The target was the Gcp-like domain-containing protein from Candidatus Levybacteria.

Target sequence: MVRLTIDTTDSAQVMVGLCIDEKEDKIVQDVERGNSQKVLLLIDTLLKQNRLHPTEIDEVEVNSGPGSFTGIKVGVSLANALGFALNVPVNGGISAKPKYE

Starting minibinder: MSEEEEKKFEELVEELYEIFAKVGKKKGYSDEKVLAAARFLIKEPKKNGEDDEAVKLFLEYLKYYLEEDKGDSAEKFILALLEAVMEQAKKEQ

Predicted complex (target, then binder):
Amino acid sequence: MVRLTIDTTDSAQVMVGLCIDEKEDKIVQDVERGNSQKVLLLIDTLLKQNRLHPTEIDEVEVNSGPGSFTGIKVGVSLANALGFALNVPVNGGISAKPKYE
Amino acid sequence: MSEEEEKKFEELVEELYEIFAKVGKKKGYSDEKVLAAARFLIKEPKKNGEDDEAVKLFLEYLKYYLEEDKGDSAEKFILALLEAVMEQAKKEQ
Repeated sequence: MVRLTIDTTDSAQVMVGLCIDEKEDKIVQDVERGNSQKVLLLIDTLLKQNRLHPTEIDEVEVNSGPGSFTGIKVGVSLANALGFALNVPVNGGISAKPKYE
Repeated sequence: MSEEEEKKFEELVEELYEIFAKVGKKKGYSDEKVLAAARFLIKEPKKNGEDDEAVKLFLEYLKYYLEEDKGDSAEKFILALLEAVMEQAKKEQ
């Protein structure tokens, strides 16, 4: 079981994580102003560190809020696109719904 | 769907097609199959409530990743997405 986790709700940092059969590996990186574009790069880095291909992801979890409006949109949109493309659940369903309030 | 929404949809499909085509040509996939995959991936998030802004952010992530990656990791990642989407599109036919 490989679970990808994404949390971009904090305007100061990005967290990506992998849970592989209950073992966790994660990256937390401070975000310099508007550097949300790095999330895919961080995910790829984490997959490579664990010798996994993206197709081996079994589910995606994303923090849908509350938190930074722009940050929530970044994480949720990426998680939903990945979940759909890889055909895996996001937050236990078809897609995550942002909670901006 | 309004004419403005249809136009934006087609613009997003074209952007994703260009990204997918870079990796799909190397594997010998036809332009028709790559375009269908791009259209499918853009269409499905909108059915589930994603707006155009969310899709644009996703496309910017893919473009940035391709531009910044000096190896073939971005190409392999995007190819995996393309092939997974192509497989899903076959099921929906």

All structures and binding outcomes here were computed, and none was measured.

Trial 1 made p.Ala54Ser/p.Leu57Phe/p.Ala84Gln in the starting binder, the first baseline. Leu57 lay against target Lys73, while Ala54 only grazed target Lys73 and Ser77, and Ala84 target Ala85 and Leu86. The set was predicted to be neutral and was not kept. Ser54 hydrogen-bonded to target Ser77, Phe57 also reached target Val74, and Gln84 bonded to the target's Leu86 backbone. These sites apparently had room for larger side chains.

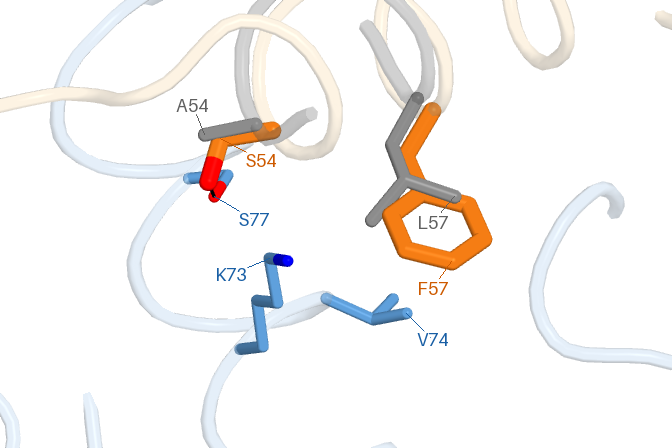
Binder changes p.Leu57Phe/p.Ala54Ser near target Lys73, Val74 and Ser77, with old side chains gray, new ones orange and target residues blue. Dashes in these pictures mark polar contacts in a single prediction; some don't hold up in repeat predictions, and the text doesn't count them.

Trial 2, p.Phe58Arg, replaced a ring that rested on target Leu78 and Ala81. The variant was expected to be a much weaker binder and was dropped. It had no reliable pose, probably because a charged side chain suits this nonpolar patch poorly.

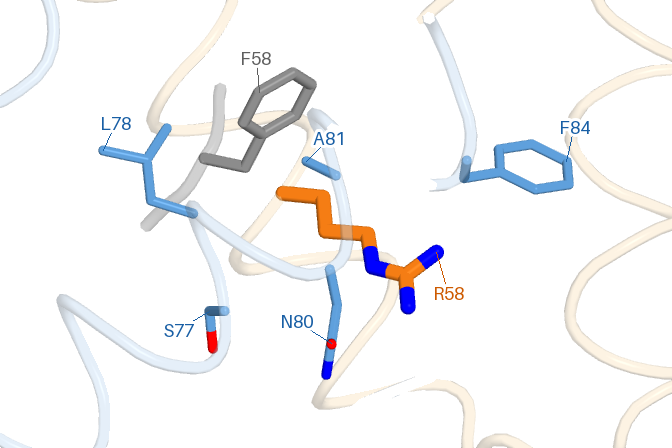
p.Phe58Arg with target Ser77, Leu78 and Ala81.

In trial 3, p.Tyr65Trp altered a residue that packed against target Leu40, Leu41 and Asp44 and hydrogen-bonded to that aspartate. The change was predicted to be deleterious and was discarded. The binder could not be placed with confidence; the larger indole may have fitted badly.

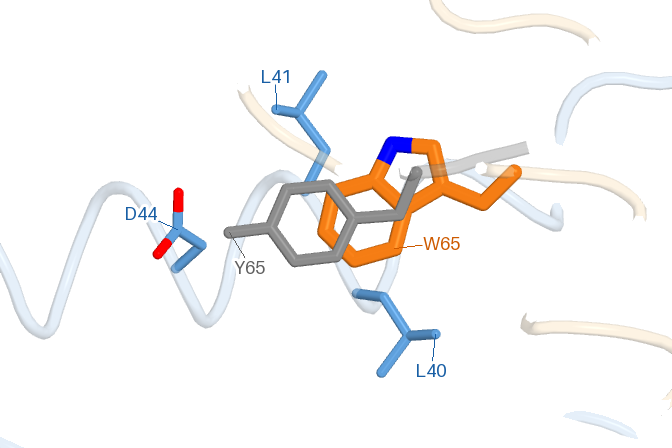
p.Tyr65Trp with target Leu40, Leu41 and Asp44.

Trial 4 tested p.Pro45Tyr/p.Asn48Thr in helix 2. Pro45 had no consistent contact, and Asn48 only brushed target Ile94 and Ser95. The prediction was neutral, so the baseline stood. Tyr45 lay on target Ser77 and Ala81 and bonded to the Ser77 backbone, while Thr48 met target Phe84 and Ser95. Binder Tyr61 lost target Leu40 and Leu78, perhaps offsetting the gains.

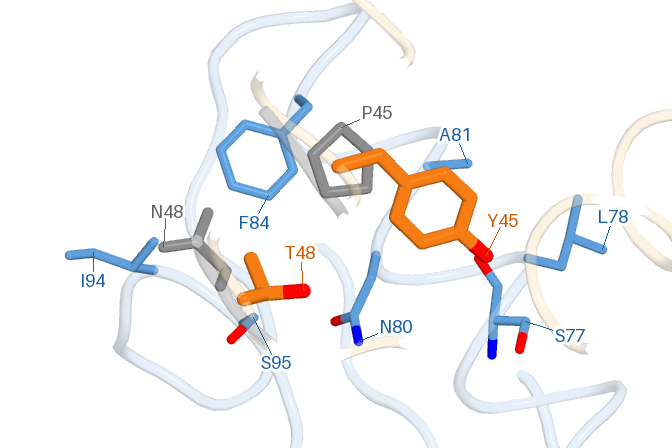
p.Pro45Tyr/p.Asn48Thr with target Ser77, Ala81, Phe84 and Ser95.

Trial 5, p.Tyr65Arg, returned to the tyrosine on target Leu40, Leu41 and Asp44. A far weaker binder was expected, and the change was rejected. No dependable pose emerged, although arginine could in principle pair with target Asp44. A long, positive side chain may be unwelcome so near target Lys38.

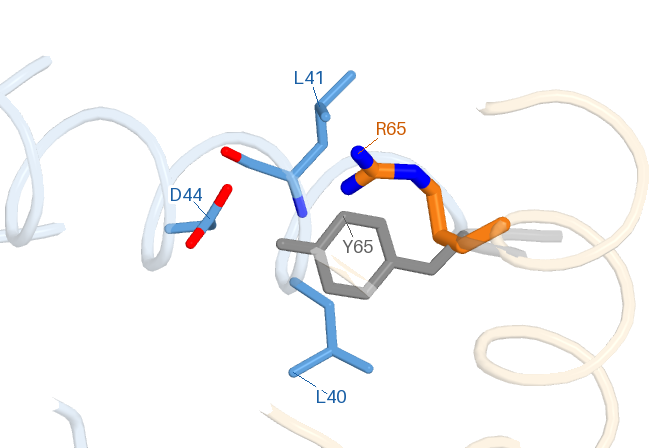
p.Tyr65Arg, overlaid on the baseline pose, with target Leu40, Leu41 and Asp44.

In trial 6, p.Tyr64Leu replaced a ring touching target Gln37. It was predicted to be neutral and was not adopted. Leu64 made no lasting contact, while binder Leu62 picked up target Leu40. The ring's contact therefore seemed dispensable.

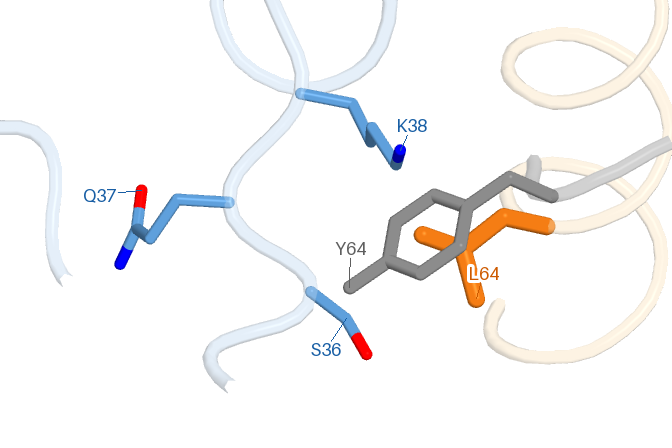
p.Tyr64Leu with target Ser36, Gln37 and Lys38.

Trial 7 was p.Gln88Lys. The glutamine bonded to the backbone of target Phe84 and Ala85 and packed against target Phe84 and Asn87. Predicted binding was essentially unchanged, as was the baseline. Lys88 kept only the Phe84 packing. New hydrogen bonds from binder Tyr61 to target Ser36 may have compensated.

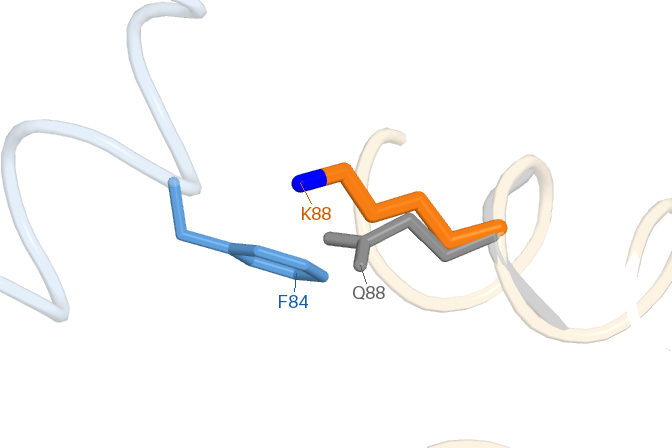
p.Gln88Lys beside target Phe84, with the old binder overlaid on the new pose.

Trial 8 combined p.Ala54Gln/p.Ser73Lys/p.Phe77Ile. Ala54 sat lightly by target Lys73 and Ser77, binder Ser73 hydrogen-bonded to target Lys48, and Phe77 nestled among target Leu40, Pro54 and Leu82. The set was predicted to be strongly deleterious and was dropped. Its pose was unreliable. Facing one lysine with another, or shrinking the ring in a hydrophobic pocket, could each have been responsible.

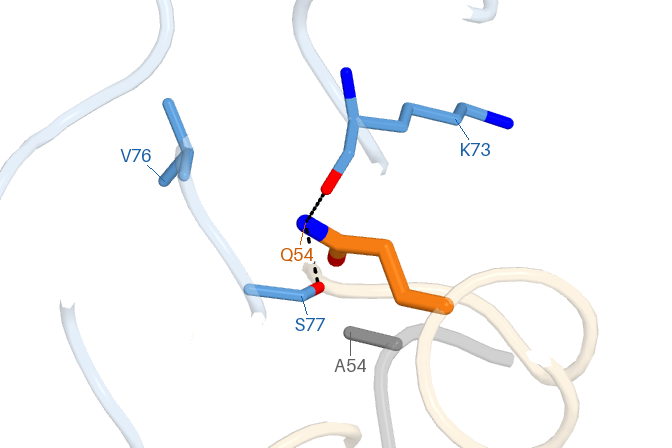
p.Ala54Gln with target Lys73, Val76 and Ser77.

Trial 9 made p.Phe40Ile/p.Ala54Gln, changing a ring on target Phe84 and the alanine near target Lys73 and Ser77. The pair came out neutral in the prediction and was not kept. Ile40 still touched target Phe84, and Gln54 packed against target Lys73, its backbone bonding to target Ser77. This tolerance suggested that the loss in trial 8 came from binder position 73 or 77.

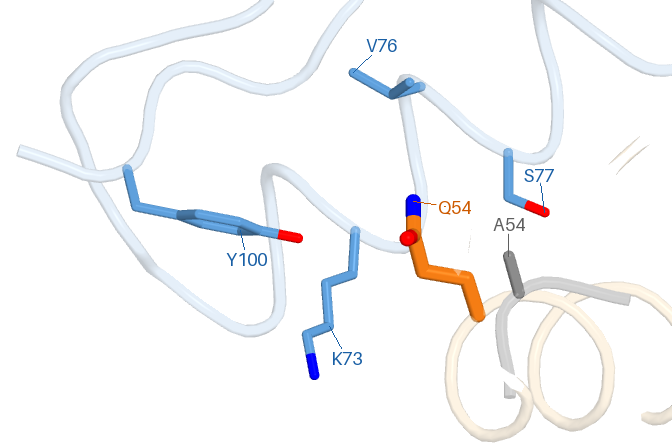
p.Ala54Gln with target Lys73, Ser77 and Tyr100.

In trial 10, p.Glu44Lys/p.Glu50Phe/p.Glu53Phe replaced glutamates that, respectively, touched target Phe84, hydrogen-bonded to target Asn80 and formed a salt bridge with target Lys73. The variant was expected to bind about as well as the baseline, which stayed. Lys44 remained on target Phe84, Phe50 covered target Ala81 and Phe84, and Phe53 lay along target Lys73. Binder Asp51 also lost its bridge to that lysine, so nonpolar packing apparently substituted for polar bonds.

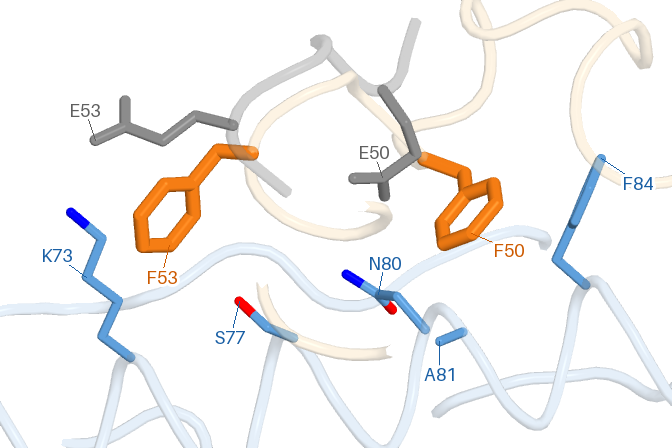
p.Glu50Phe/p.Glu53Phe with target Lys73, Ala81 and Phe84, the old binder overlaid on the new pose.

Trial 11, p.Ser73Asp/p.Phe77Tyr, changed the serine bonded to target Lys48 and the ring among target Leu40, Pro54 and Leu82. A much weaker binder was predicted, and both changes were discarded. No trustworthy pose was found. Aspartate should complement the lysine, so a hydroxyl in the nonpolar pocket was the likelier cause, though neither change was tested alone.

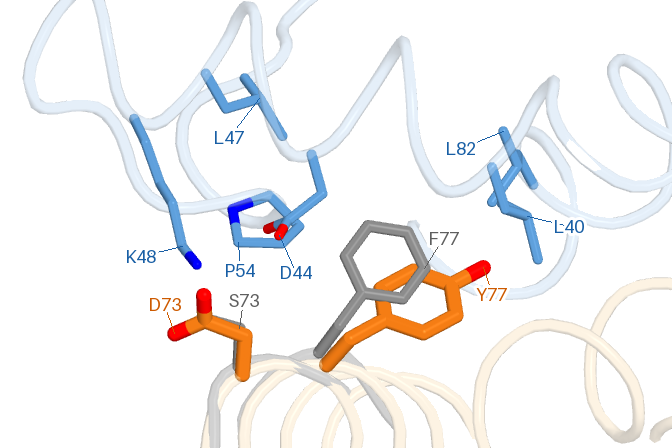
p.Phe77Tyr/p.Ser73Asp, overlaid on the baseline pose, with target Leu40, Lys48, Pro54 and Leu82.

Trial 12, p.Glu44Asp, shortened a side chain lying on target Phe84. The predicted effect was neutral, and the glutamate stayed. Asp44 held the same contact, as lysine had, suggesting that neither length nor charge mattered much there.

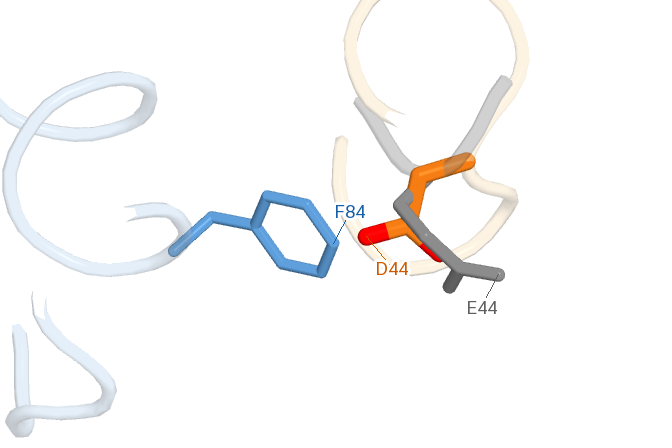
p.Glu44Asp beside target Phe84.

Trial 13 introduced p.Glu50Asp/p.Ala84Ile/p.Gln88Arg. Glu50 bonded to target Asn80, Ala84 skimmed target Ala85 and Leu86, and Gln88 engaged target Phe84, Ala85 and Asn87. The combination was predicted to be neutral and was set aside. Ile84 packed against target Thr55 and Leu86, and Arg88 bonded to target Asn87 and the Phe84 backbone. Asp50 fell out of contact and binder Asp51 lost target Lys73, so gains and losses may have cancelled.

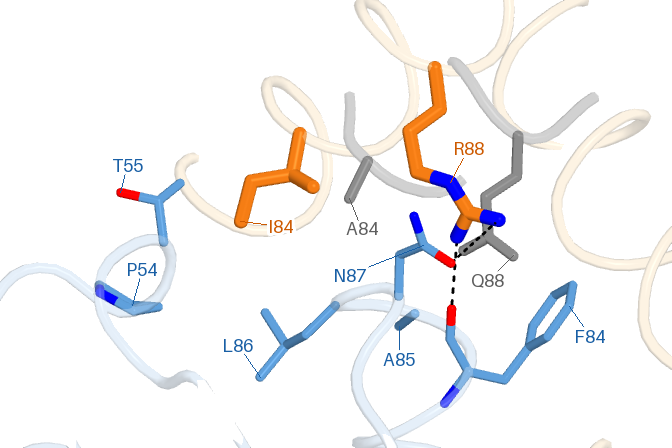
p.Gln88Arg/p.Ala84Ile with target Thr55, Phe84, Leu86 and Asn87.

In trial 14, p.Asp51Ile/p.Phe77Val removed the aspartate paired with target Lys73 and the ring on target Leu40, Pro54 and Leu82. This was predicted to be highly deleterious and was rejected. The pose was again uncertain. Trials 10 and 13 had lost that salt bridge without net cost, which pointed to valine underfilling the pocket.

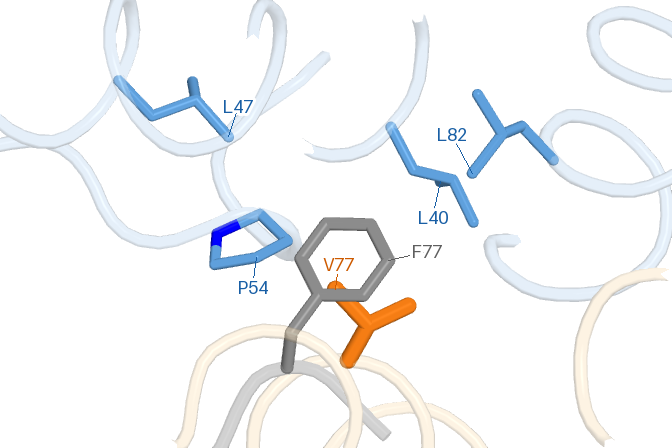
p.Phe77Val with target Leu40, Pro54 and Leu82.

Trial 15 made p.Tyr65Glu/p.Ala80Ser. Tyr65 contacted target Leu40, Leu41 and Asp44, whereas Ala80 hardly reached target Thr55. The variant was expected to be a stronger binder and became the baseline. The pose shifted, with Glu65 packing against target Lys38 and Leu40 and bonding to the backbone of target Val39 and Leu40. Ser80 only grazed target Ala85. A carboxylate can accept hydrogen bonds from exposed amides at the start of a helix, which tryptophan and arginine side chains cannot. That made Glu65 the plausible source of the gain, although it was not isolated.

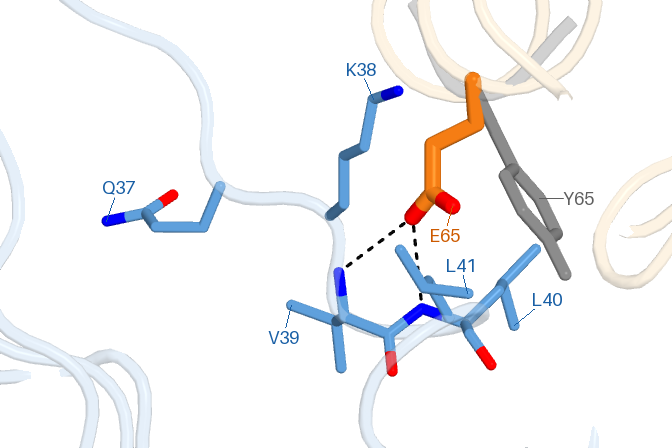
p.Tyr65Glu with target Lys38, Val39 and Leu40, the old binder overlaid on the new pose.

Trial 16 applied p.Pro45Tyr/p.Tyr61Gln/p.Gln88Arg to this baseline. Pro45 lacked a stable partner, Tyr61 touched target Gln37, Val39 and Val74 and bonded to the Val39 backbone, and Gln88 now just rested on target Phe84. The set was predicted to be highly beneficial, and all three changes were carried forward. Tyr45 spread over target Ser77, Ala81 and Phe84 and bonded to the Ser77 backbone. Gln61 bonded to the target's Gln37 backbone and kept Val74, while Arg88 bonded to the target's Phe84 backbone and lay against Asn87. Tyr45 and Arg88 had each appeared in neutral sets, so the gain may have depended on Gln61, the shifted pose or the combination.

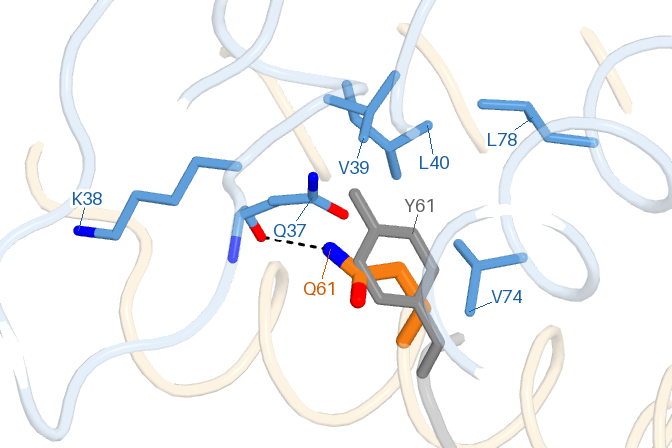
p.Tyr61Gln with target Gln37, Val39 and Val74.

Trial 17, p.Asn48Glu, changed a residue whose contact was now target Phe84. A stronger binder was expected, and the baseline took on the change. Glu48 packed against target Phe84, Ile94 and Ser95, hydrogen-bonded to Ser95, and held target Lys97 through both a salt bridge and a backbone bond. Its extra length and negative charge probably let it engage this loop near the target's C-terminus.

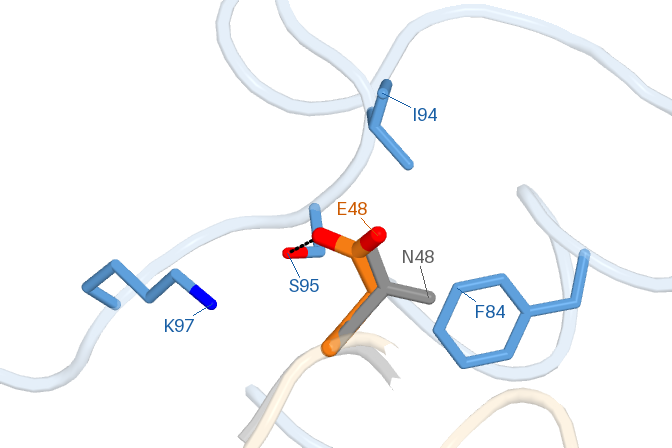
p.Asn48Glu with target Phe84, Ile94, Ser95 and Lys97.

Trial 18 tested p.Glu50Arg/p.Ala54Val/p.Asp72Gly. Glu50 bonded to target Ser77 and Asn80, Ala54 contacted target Lys73 and Ser77, and Asp72 formed a salt bridge with target Lys48. The variant was predicted to be a far weaker binder and was dropped. Arg50 merely touched target Asn80, Val54 kept only target Lys73, and Gly72 had no steady partner. Binder Tyr45 also slipped off target Ser77 and Phe84. Lost polar bonds and a more positive charge facing target lysines may both have contributed.

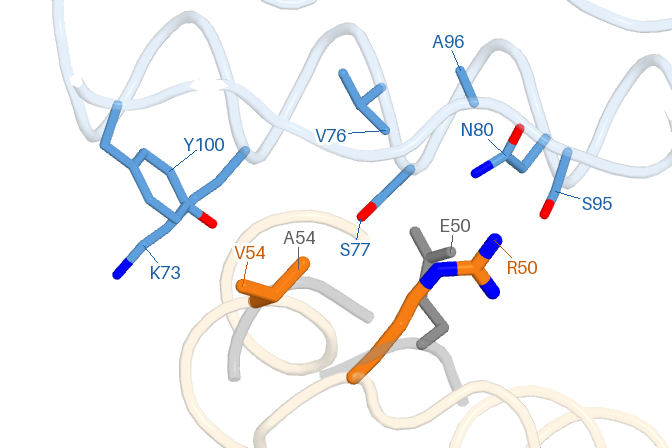
p.Glu50Arg/p.Ala54Val with target Lys73, Ser77 and Asn80.

In trial 19, p.Leu41Phe enlarged a side chain on target Ala81 and Phe84. The change was predicted to be strongly deleterious, and leucine was retained. Phe41 touched the same residues, but binder Tyr45 shifted away from target Ser77 and binder Glu48 lost target Ser95. The bulkier ring probably displaced its neighbors along helix 2.

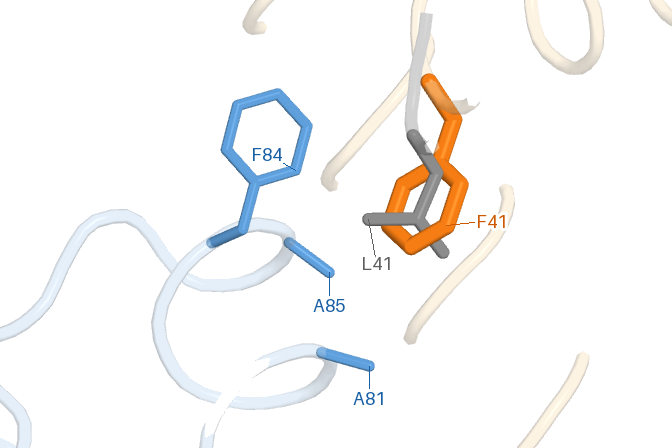
p.Leu41Phe with target Ala81, Phe84 and Ala85.

The best design overall came from trial 17 and carried p.Pro45Tyr/p.Asn48Glu/p.Tyr61Gln/p.Tyr65Glu/p.Ala80Ser/p.Gln88Arg. Its interface was modelled with confidence, and it was expected to be a much stronger binder than the starting design.

Final sequence: MSEEEEKKFEELVEELYEIFAKVGKKKGYSDEKVLAAARFLIKEYKKEGEDDEAVKLFLEQLKYELEEDKGDSAEKFILSLLEAVMERAKKEQ

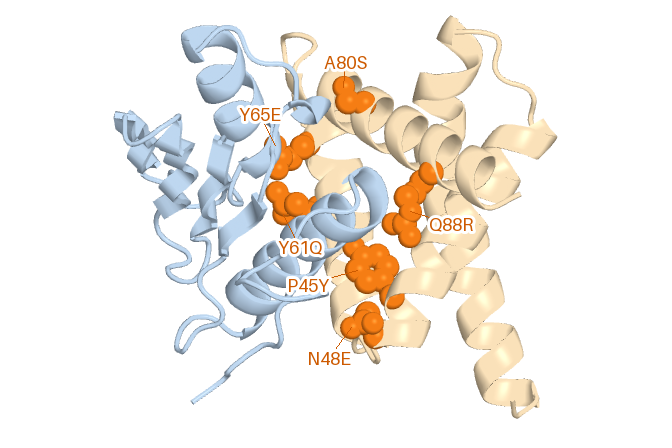
The final complex, with the target pale blue, the binder pale orange and side chains that differ from the start as orange spheres.

The predictions favored a hydrophobic center on the binder: Phe58 against target Leu78 and Ala81, Leu41 against target Ala81 and Phe84, and Phe77 against target Leu40 and Leu82. Around it, they favored glutamate at binder position 65 for the target's Val39 to Leu41 backbone, and at position 48 for target Ser95 and Lys97. Binder Tyr45, Gln61 and Arg88, each offering a hydrogen bond to target backbone, were favored as a group. Binder positions 40, 44, 57, 64 and 84 tolerated the replacements tried in the starting design.

Binder changes to avoid, by the same predictions, were arginine at 58, phenylalanine at 41, and tryptophan or arginine at 65. Replacing Phe77 with a smaller or more polar residue, and removing the acids at 50 and 72 from the improved design, were also disfavored, though only ever alongside other changes.